Designing a nanobody against a bacterial sulfur carrier protein

The target is the bifunctional sulfur carrier protein/thiazole synthase of Salinivirga cyanobacteriivorans, possibly just one domain of it. Its site is a patch of helices and loops, and the binder is a 113-residue nanobody, numbered sequentially along its chain.

Target: MIVNIKNITIFAEGKIKGANLKKTRRFTMKLQINHKEEQFEQNELTLYKLLEIKDLTFKRLLIRVNGKVINENEIGDTKLKDGDQLDIVRIISGG

Starting binder: EVQLVESGGGVVQPGGSLRLSCVASRITVSTNFMAWYRQTPGNQRDWLATISTKGILMYADSVKGRFTVSRDNAKNTVYLQMNSLRPEDTALYYCRDLEGSYWGQGTLVTVSS

Structure prediction before any mutation:
Amino acid sequence: MIVNIKNITIFAEGKIKGANLKKTRRFTMKLQINHKEEQFEQNELTLYKLLEIKDLTFKRLLIRVNGKVINENEIGDTKLKDGDQLDIVRIISGG
Amino acid sequence: EVQLVESGGGVVQPGGSLRLSCVASRITVSTNFMAWYRQTPGNQRDWLATISTKGILMYADSVKGRFTVSRDNAKNTVYLQMNSLRPEDTALYYCRDLEGSYWGQGTLVTVSS
């Protein structure tokens, strides 16, 4: 039986191997987003990926990371780390 | 290692069109945010367009309506269709994988009479 990084018993009914409990990098990144703590299974997270997870991709947004306003030219360079503080506010009109 | 290879650059007259290609290896373009940038001598690289993993498109105001980003997942390739080209679009154009921060070598676009 080969135990892989994604191990164990996704379905225990007689399967010898499967996608089961993994010896995972269950690192939970914690972010403060709009004054609320959120946890993520990723141990590395780009700002674009966070926006995709929250279904905010390509919305008109005001984004601050640790107090710094992030403009559209900077989003692609922004990586998030554990403990970061984010403000993400939708701009409803006329931005 | 991840490799991004841009192509399709060249010399074109104002008002013309070019399509740039970015062929990726060791990453899958459909599962990564992919973006296009350009750079003129002495300046930082400017973001132009991004395609999300869901295929949602985002453009800088300077190119909106003239440039279109797209991808072909079967060819693991991202495209930048550039229309209504202007002399100020002359630059070295780069493809980028935003997840791993990998860049291509760039392809040169020259818009001149």

The target's helices contribute Tyr48, Lys49, Glu52, Glu72, Asn73, Gly76 and Asp77, and its loops add Thr46, Thr57, Phe58, Lys59 and Lys79. All structures and binding outcomes here are computed, not measured. Each mutant is built on the baseline, the best design so far, and compared with it.

The first substitution is M58G in CDR2, where Met58 grazes target Tyr48 and Glu72. Its predicted effect on binding is favorable. Gly58 only brushes the target's Phe58, but binder Thr50 now packs against that ring, while binder Ser101 loses its hydrogen bond to target Lys79. Removing the side chain probably lets the surfaces settle together. M58G enters the baseline.

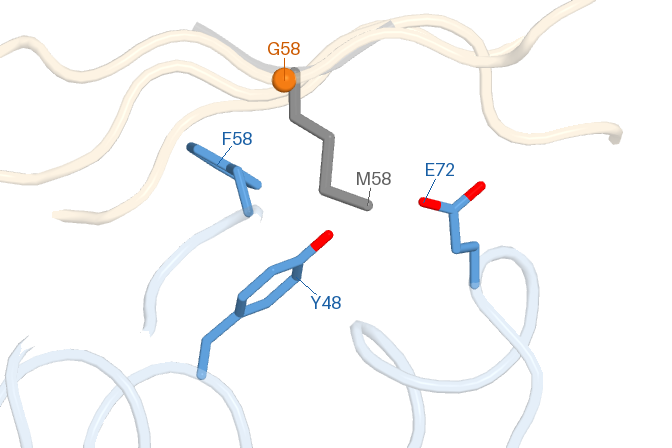
M58G beside target Tyr48, Phe58 and Glu72, with the old side chain gray, the new one orange and target residues blue. Each close-up shows one of several predicted models, with close polar atoms joined by dashes; a bond that most other predictions lack is treated as absent in the text.

F33G+T50L replaces Phe33 in CDR1, which packs on target Tyr48 and Glu52, and Thr50 in CDR2, which hydrogen-bonds to Tyr48 and lies against it and Phe58. The result is predicted to be a far looser binder than the baseline. No reliable binding geometry emerges. An aromatic ring and a hydroxyl vanish together, so neither can be blamed alone.

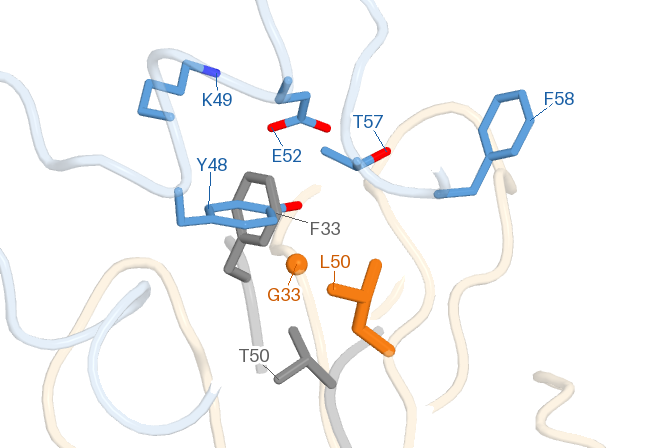
F33G+T50L with target Tyr48, Lys49, Glu52, Thr57 and Phe58.

G58F puts a ring where the binder's glycine skims target Phe58. Modelling suggests it may render the binder less potent. The ring packs on target Tyr48 and Thr57, and binder Trp47 and Asp61 gain hydrogen bonds, but Thr50 loses target Phe58. Added contacts apparently fail to repay the disturbed fit.

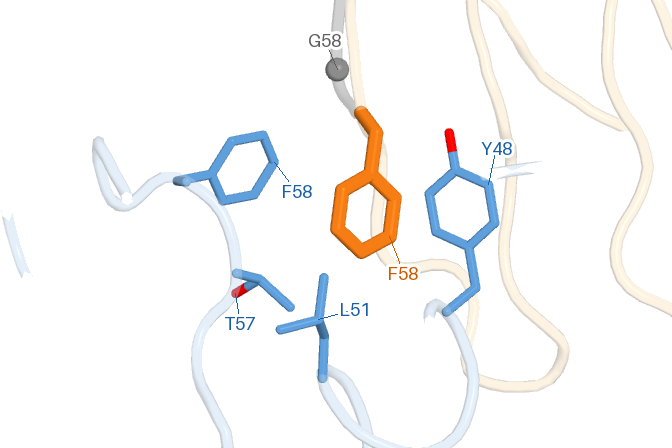
G58F with target Tyr48, Leu51, Thr57 and Phe58.

S52G+G58P alters two light CDR2 contacts: Ser52 brushes target Glu52, Thr57 and Phe58, and Gly58 brushes that same ring. This mutant is expected to bind worse. Pro58 packs on target Phe58, and binder Leu57 on Tyr48 and Thr57, while binder Thr50 and Ile56 leave the ring. Either substitution could be rearranging the loop.

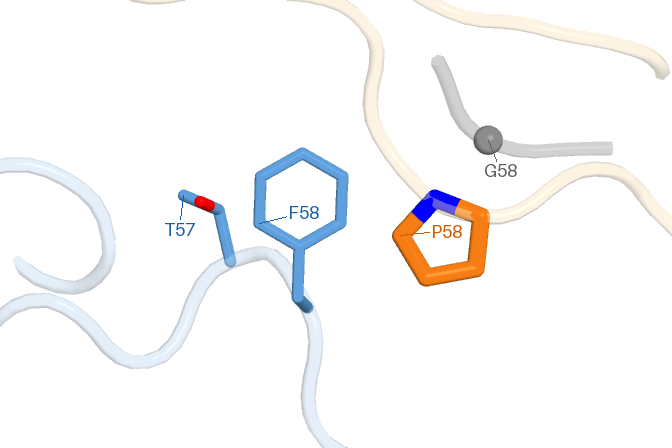
G58P with target Thr57 and Phe58.

S52K lengthens that lightly touching serine and gives it a positive charge. The computed call: much worse. The complex cannot be placed with confidence. Although target Glu52 offers an opposite charge nearby, there may be no room for lysine.

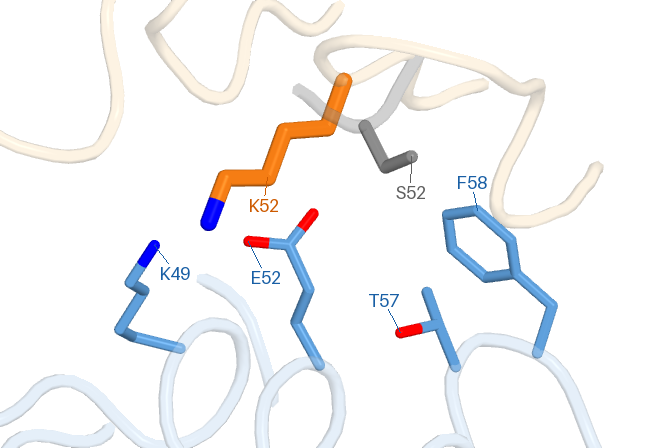
S52K laid onto the earlier design's pose, with target Lys49, Glu52, Thr57 and Phe58.

S52R tries arginine at the same spot, beside target Glu52, Thr57 and Phe58. Its predicted effect is strongly detrimental. Again no dependable pose appears, consistent with a space too tight for long side chains.

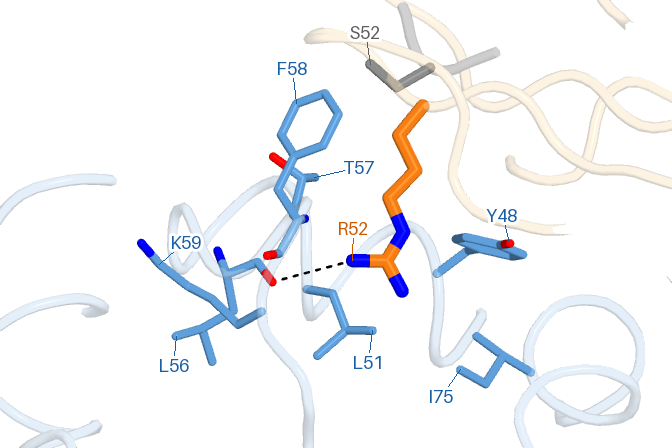
S52R with target residues including Tyr48, Thr57, Phe58 and Lys59.

G58I introduces a branched side chain where glycine grazes target Phe58. The computation gives a looser binder than the baseline, with an uncertain pose. Methionine, phenylalanine and isoleucine all trail glycine, suggesting that this position does best left empty.

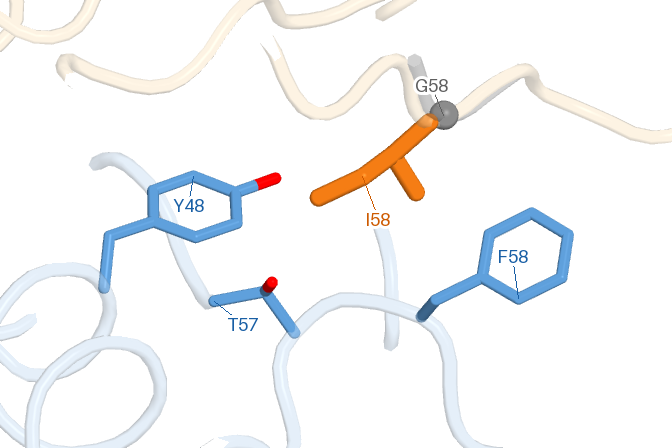
G58I with target Tyr48, Thr57 and Phe58.

I56K replaces a CDR2 isoleucine that packs on target Phe58. By prediction, it may render the binder far more potent. Lys56 keeps that packing and forms a salt bridge with target Asp55. Binder Phe33 gains target Thr57, while Trp47 loses a backbone hydrogen bond to Asn73. Either the charge or the more flexible shape could be helping. I56K joins the baseline.

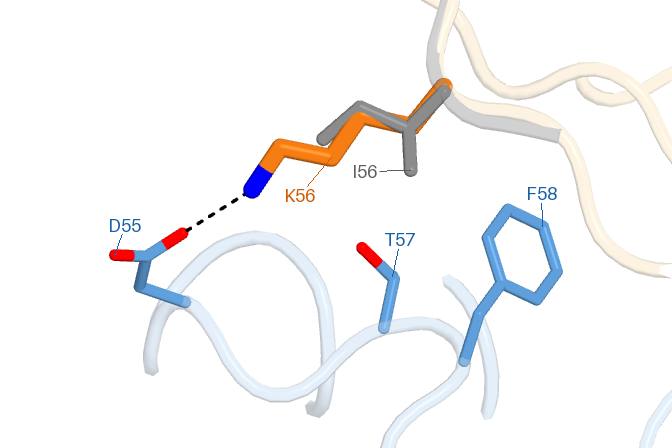
I56K with target Asp55, Thr57 and Phe58.

K56L removes the charge from the lysine touching target Asp55 and Phe58. This mutant is expected to bind about the same. Leu56 retains the ring contact without the salt bridge, and binder Thr53 and Lys54 each lose a contact with target Glu52. The bridge thus looks dispensable, and what lysine and leucine share may matter more: neither branches next to the backbone as isoleucine does. Lys56 stays.

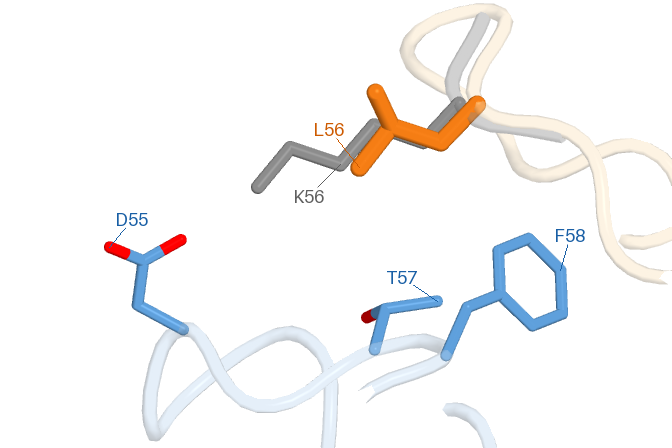
K56L with target Asp55, Thr57 and Phe58.

F33Y adds a hydroxyl to the binder ring resting on target Tyr48, Glu52 and Thr57. The computed call: much worse. Tyr33 keeps those partners and binder Trp47 regains its bond to Asn73, but Thr53 loses packing and a backbone hydrogen bond with Glu52, and Leu98 loses its backbone bond to Lys79. The hydroxyl may nudge the surrounding interface out of register.

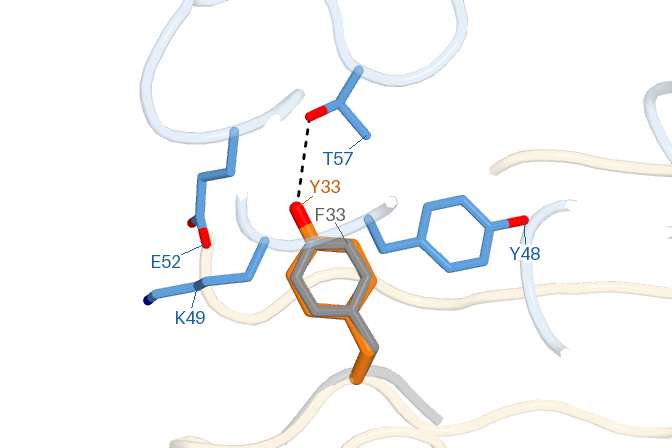
F33Y with target Tyr48, Lys49, Glu52 and Thr57.

E99S shortens and neutralizes a CDR3 glutamate that only brushes target Thr46, Lys49 and Lys79. The predicted effect is strongly detrimental. Ser99 holds no lasting contact, and elsewhere gains mix with losses. An acid between two target lysines probably supplies attraction even without close contact.

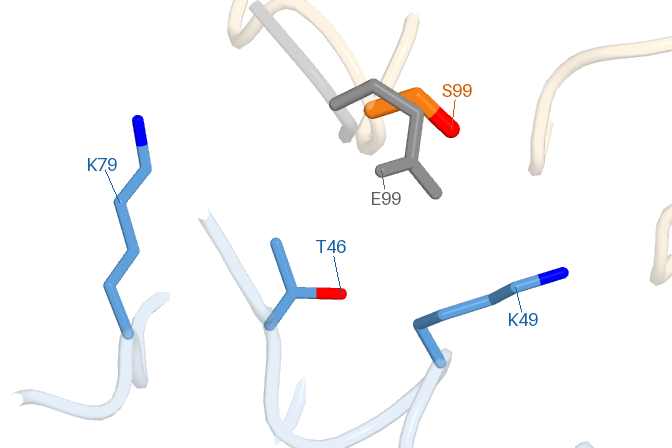
E99S with target Thr46, Lys49 and Lys79.

R96S removes the CDR3 arginine that forms a salt bridge with target Asp77. The result is modelled as a far looser binder, with no trustworthy pose. Serine has neither the reach nor the charge for this pairing, which likely anchors the loop.

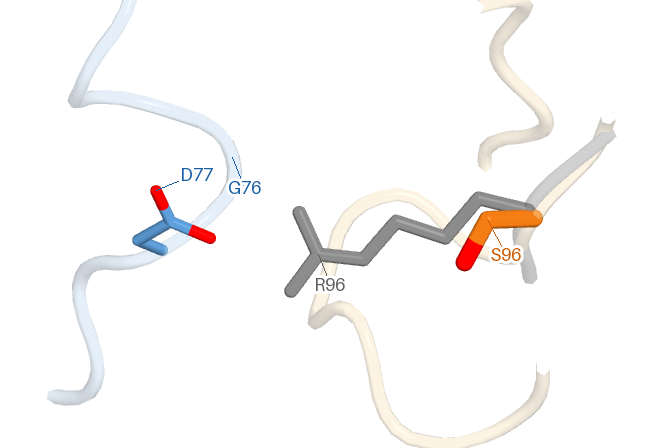
R96S laid onto the earlier design's pose, with target Gly76 and Asp77.

L57G+L98I changes Leu57 in CDR2, which grazes target Phe58, and Leu98 in CDR3, which packs on Tyr48 and Gly76 and bonds to Lys79 through its backbone. The pair may render the binder more potent, according to the prediction. Ile98 keeps the packing without that bond, and Gly57 still grazes the ring. Binder Glu99 gains a hydrogen bond to target Thr46, and Phe33 packs on Lys49. Binder Lys56 leaves Asp55 and approaches the like-charged Lys59, again suggesting its bridge is optional. The credit cannot be divided, and both substitutions enter the baseline.

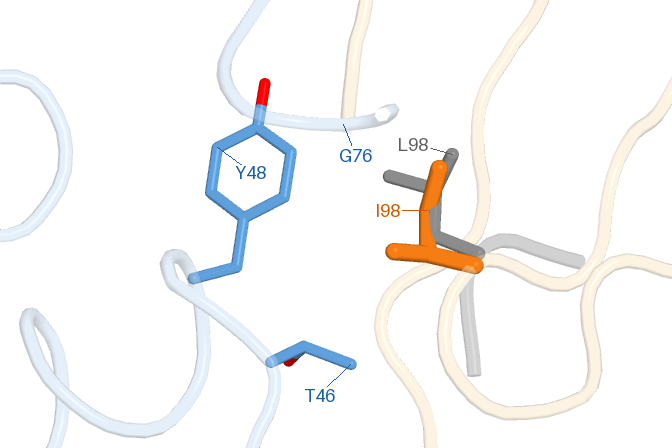
L98I with target Thr46, Tyr48 and Gly76.

T50Y+T53H enlarges two CDR2 threonines: Thr50 hydrogen-bonds to target Tyr48 and packs on it and Phe58, while Thr53 bonds twice to target Glu52. This mutant is expected to bind much worse. No convincing pose is found. Rings plausibly crowd these close polar contacts, though either substitution might be responsible.

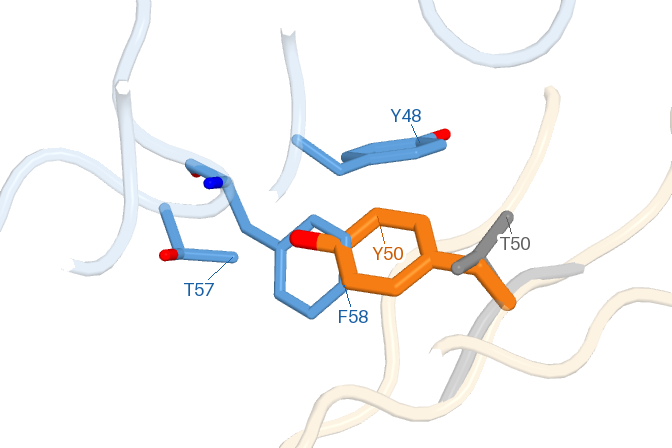
T50Y laid onto the earlier design's pose, with target Tyr48, Thr57 and Phe58.

E99D shortens the binder acid that now hydrogen-bonds to target Thr46 and, through its backbone, to Lys79. The computed call: no difference. Asp99 keeps Thr46 and trades the Lys79 bond for packing and a salt bridge with Lys49. Set beside serine, this suggests that charge matters more than length. Glu99 stays.

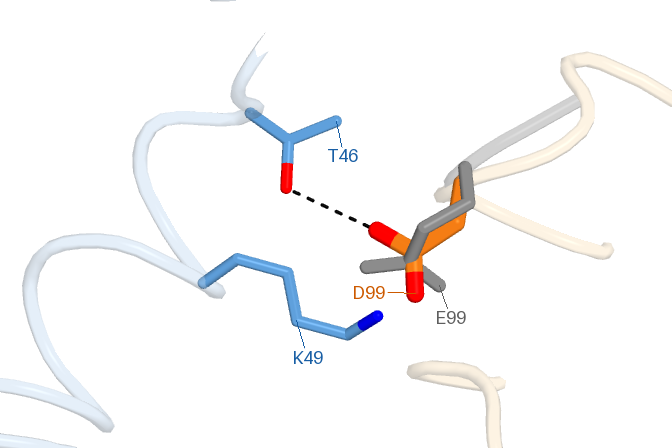
E99D with target Thr46 and Lys49.

T31E places an acid in CDR1, where threonine skims target Lys49. Its predicted effect is neutral, and it is not kept. Glu31 finds no stable partner, probably because it lies at the interface's exposed edge.

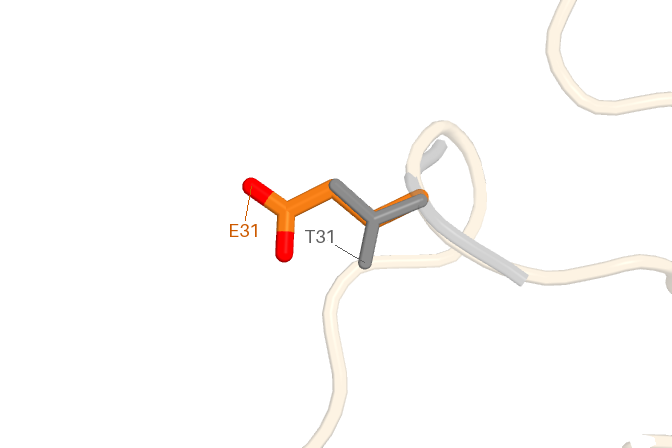
T31E, with no target residue close enough to be drawn.

S52E replaces the binder serine, which now packs on target Phe58. The result is predicted to be a looser binder than the baseline. The new glutamate hydrogen-bonds to target Thr57 and packs on it and Phe58, but sits near the target's own Glu52, and binder Glu99 loses Thr46. Repulsion may contribute, yet long side chains of both charges fare poorly here, which points to size as well.

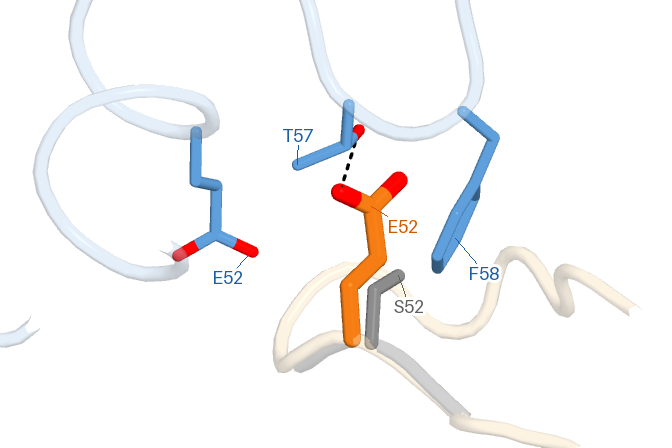
S52E with target Glu52, Thr57 and Phe58.

I98L+S101G changes Ile98, which packs on target Tyr48 and Gly76, and Ser101, which brushes Lys79. Modelling suggests the pair may leave the binder equally potent, so the baseline stands. Leu98 packs on the same partners, and Gly101 makes no steady contact. Either aliphatic residue seems to serve at 98, hinting, without proof, that L57G drove the earlier gain.

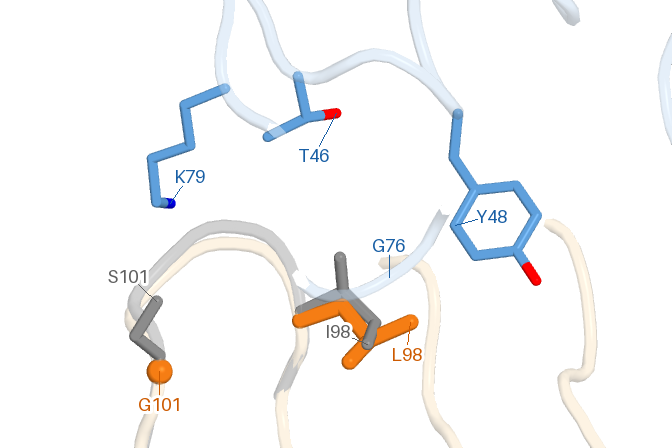
I98L+S101G with target Thr46, Tyr48, Gly76 and Lys79.

The best design overall is I56K+L57G+M58G+L98I. It is predicted to bind far better than the start, with a confidently modelled interface.

Final binder: EVQLVESGGGVVQPGGSLRLSCVASRITVSTNFMAWYRQTPGNQRDWLATISTKGKGGYADSVKGRFTVSRDNAKNTVYLQMNSLRPEDTALYYCRDIEGSYWGQGTLVTVSS

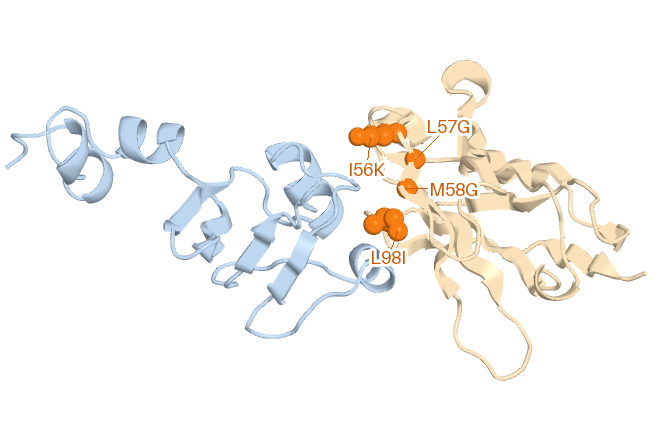
The whole final complex, with the target pale blue, the binder pale orange and side chains that differ from the start as orange spheres.

The predictions favor a binder that fits closely around target Tyr48 and Phe58. Binder position 33 prefers phenylalanine to tyrosine, and position 98 accepts leucine or isoleucine. Thr50 and Thr53 supply compact hydrogen bonds to target Tyr48 and Glu52, though they are tested only in double mutants. Framework Trp47, never varied, rests on target Glu72 and Asn73. Two charges appear important: binder Arg96 facing target Asp77, and an acid at 99 near Thr46, Lys49 and Lys79.

In CDR2, the predictions favor serine at 52, lysine or leucine at 56, and glycine at 58 and probably 57, while positions 31 and 101 seem to contribute little. They argue against long charged side chains at 52, bulk at 58, a hydroxyl on the ring at 33, and giving up the charge at 96 or 99.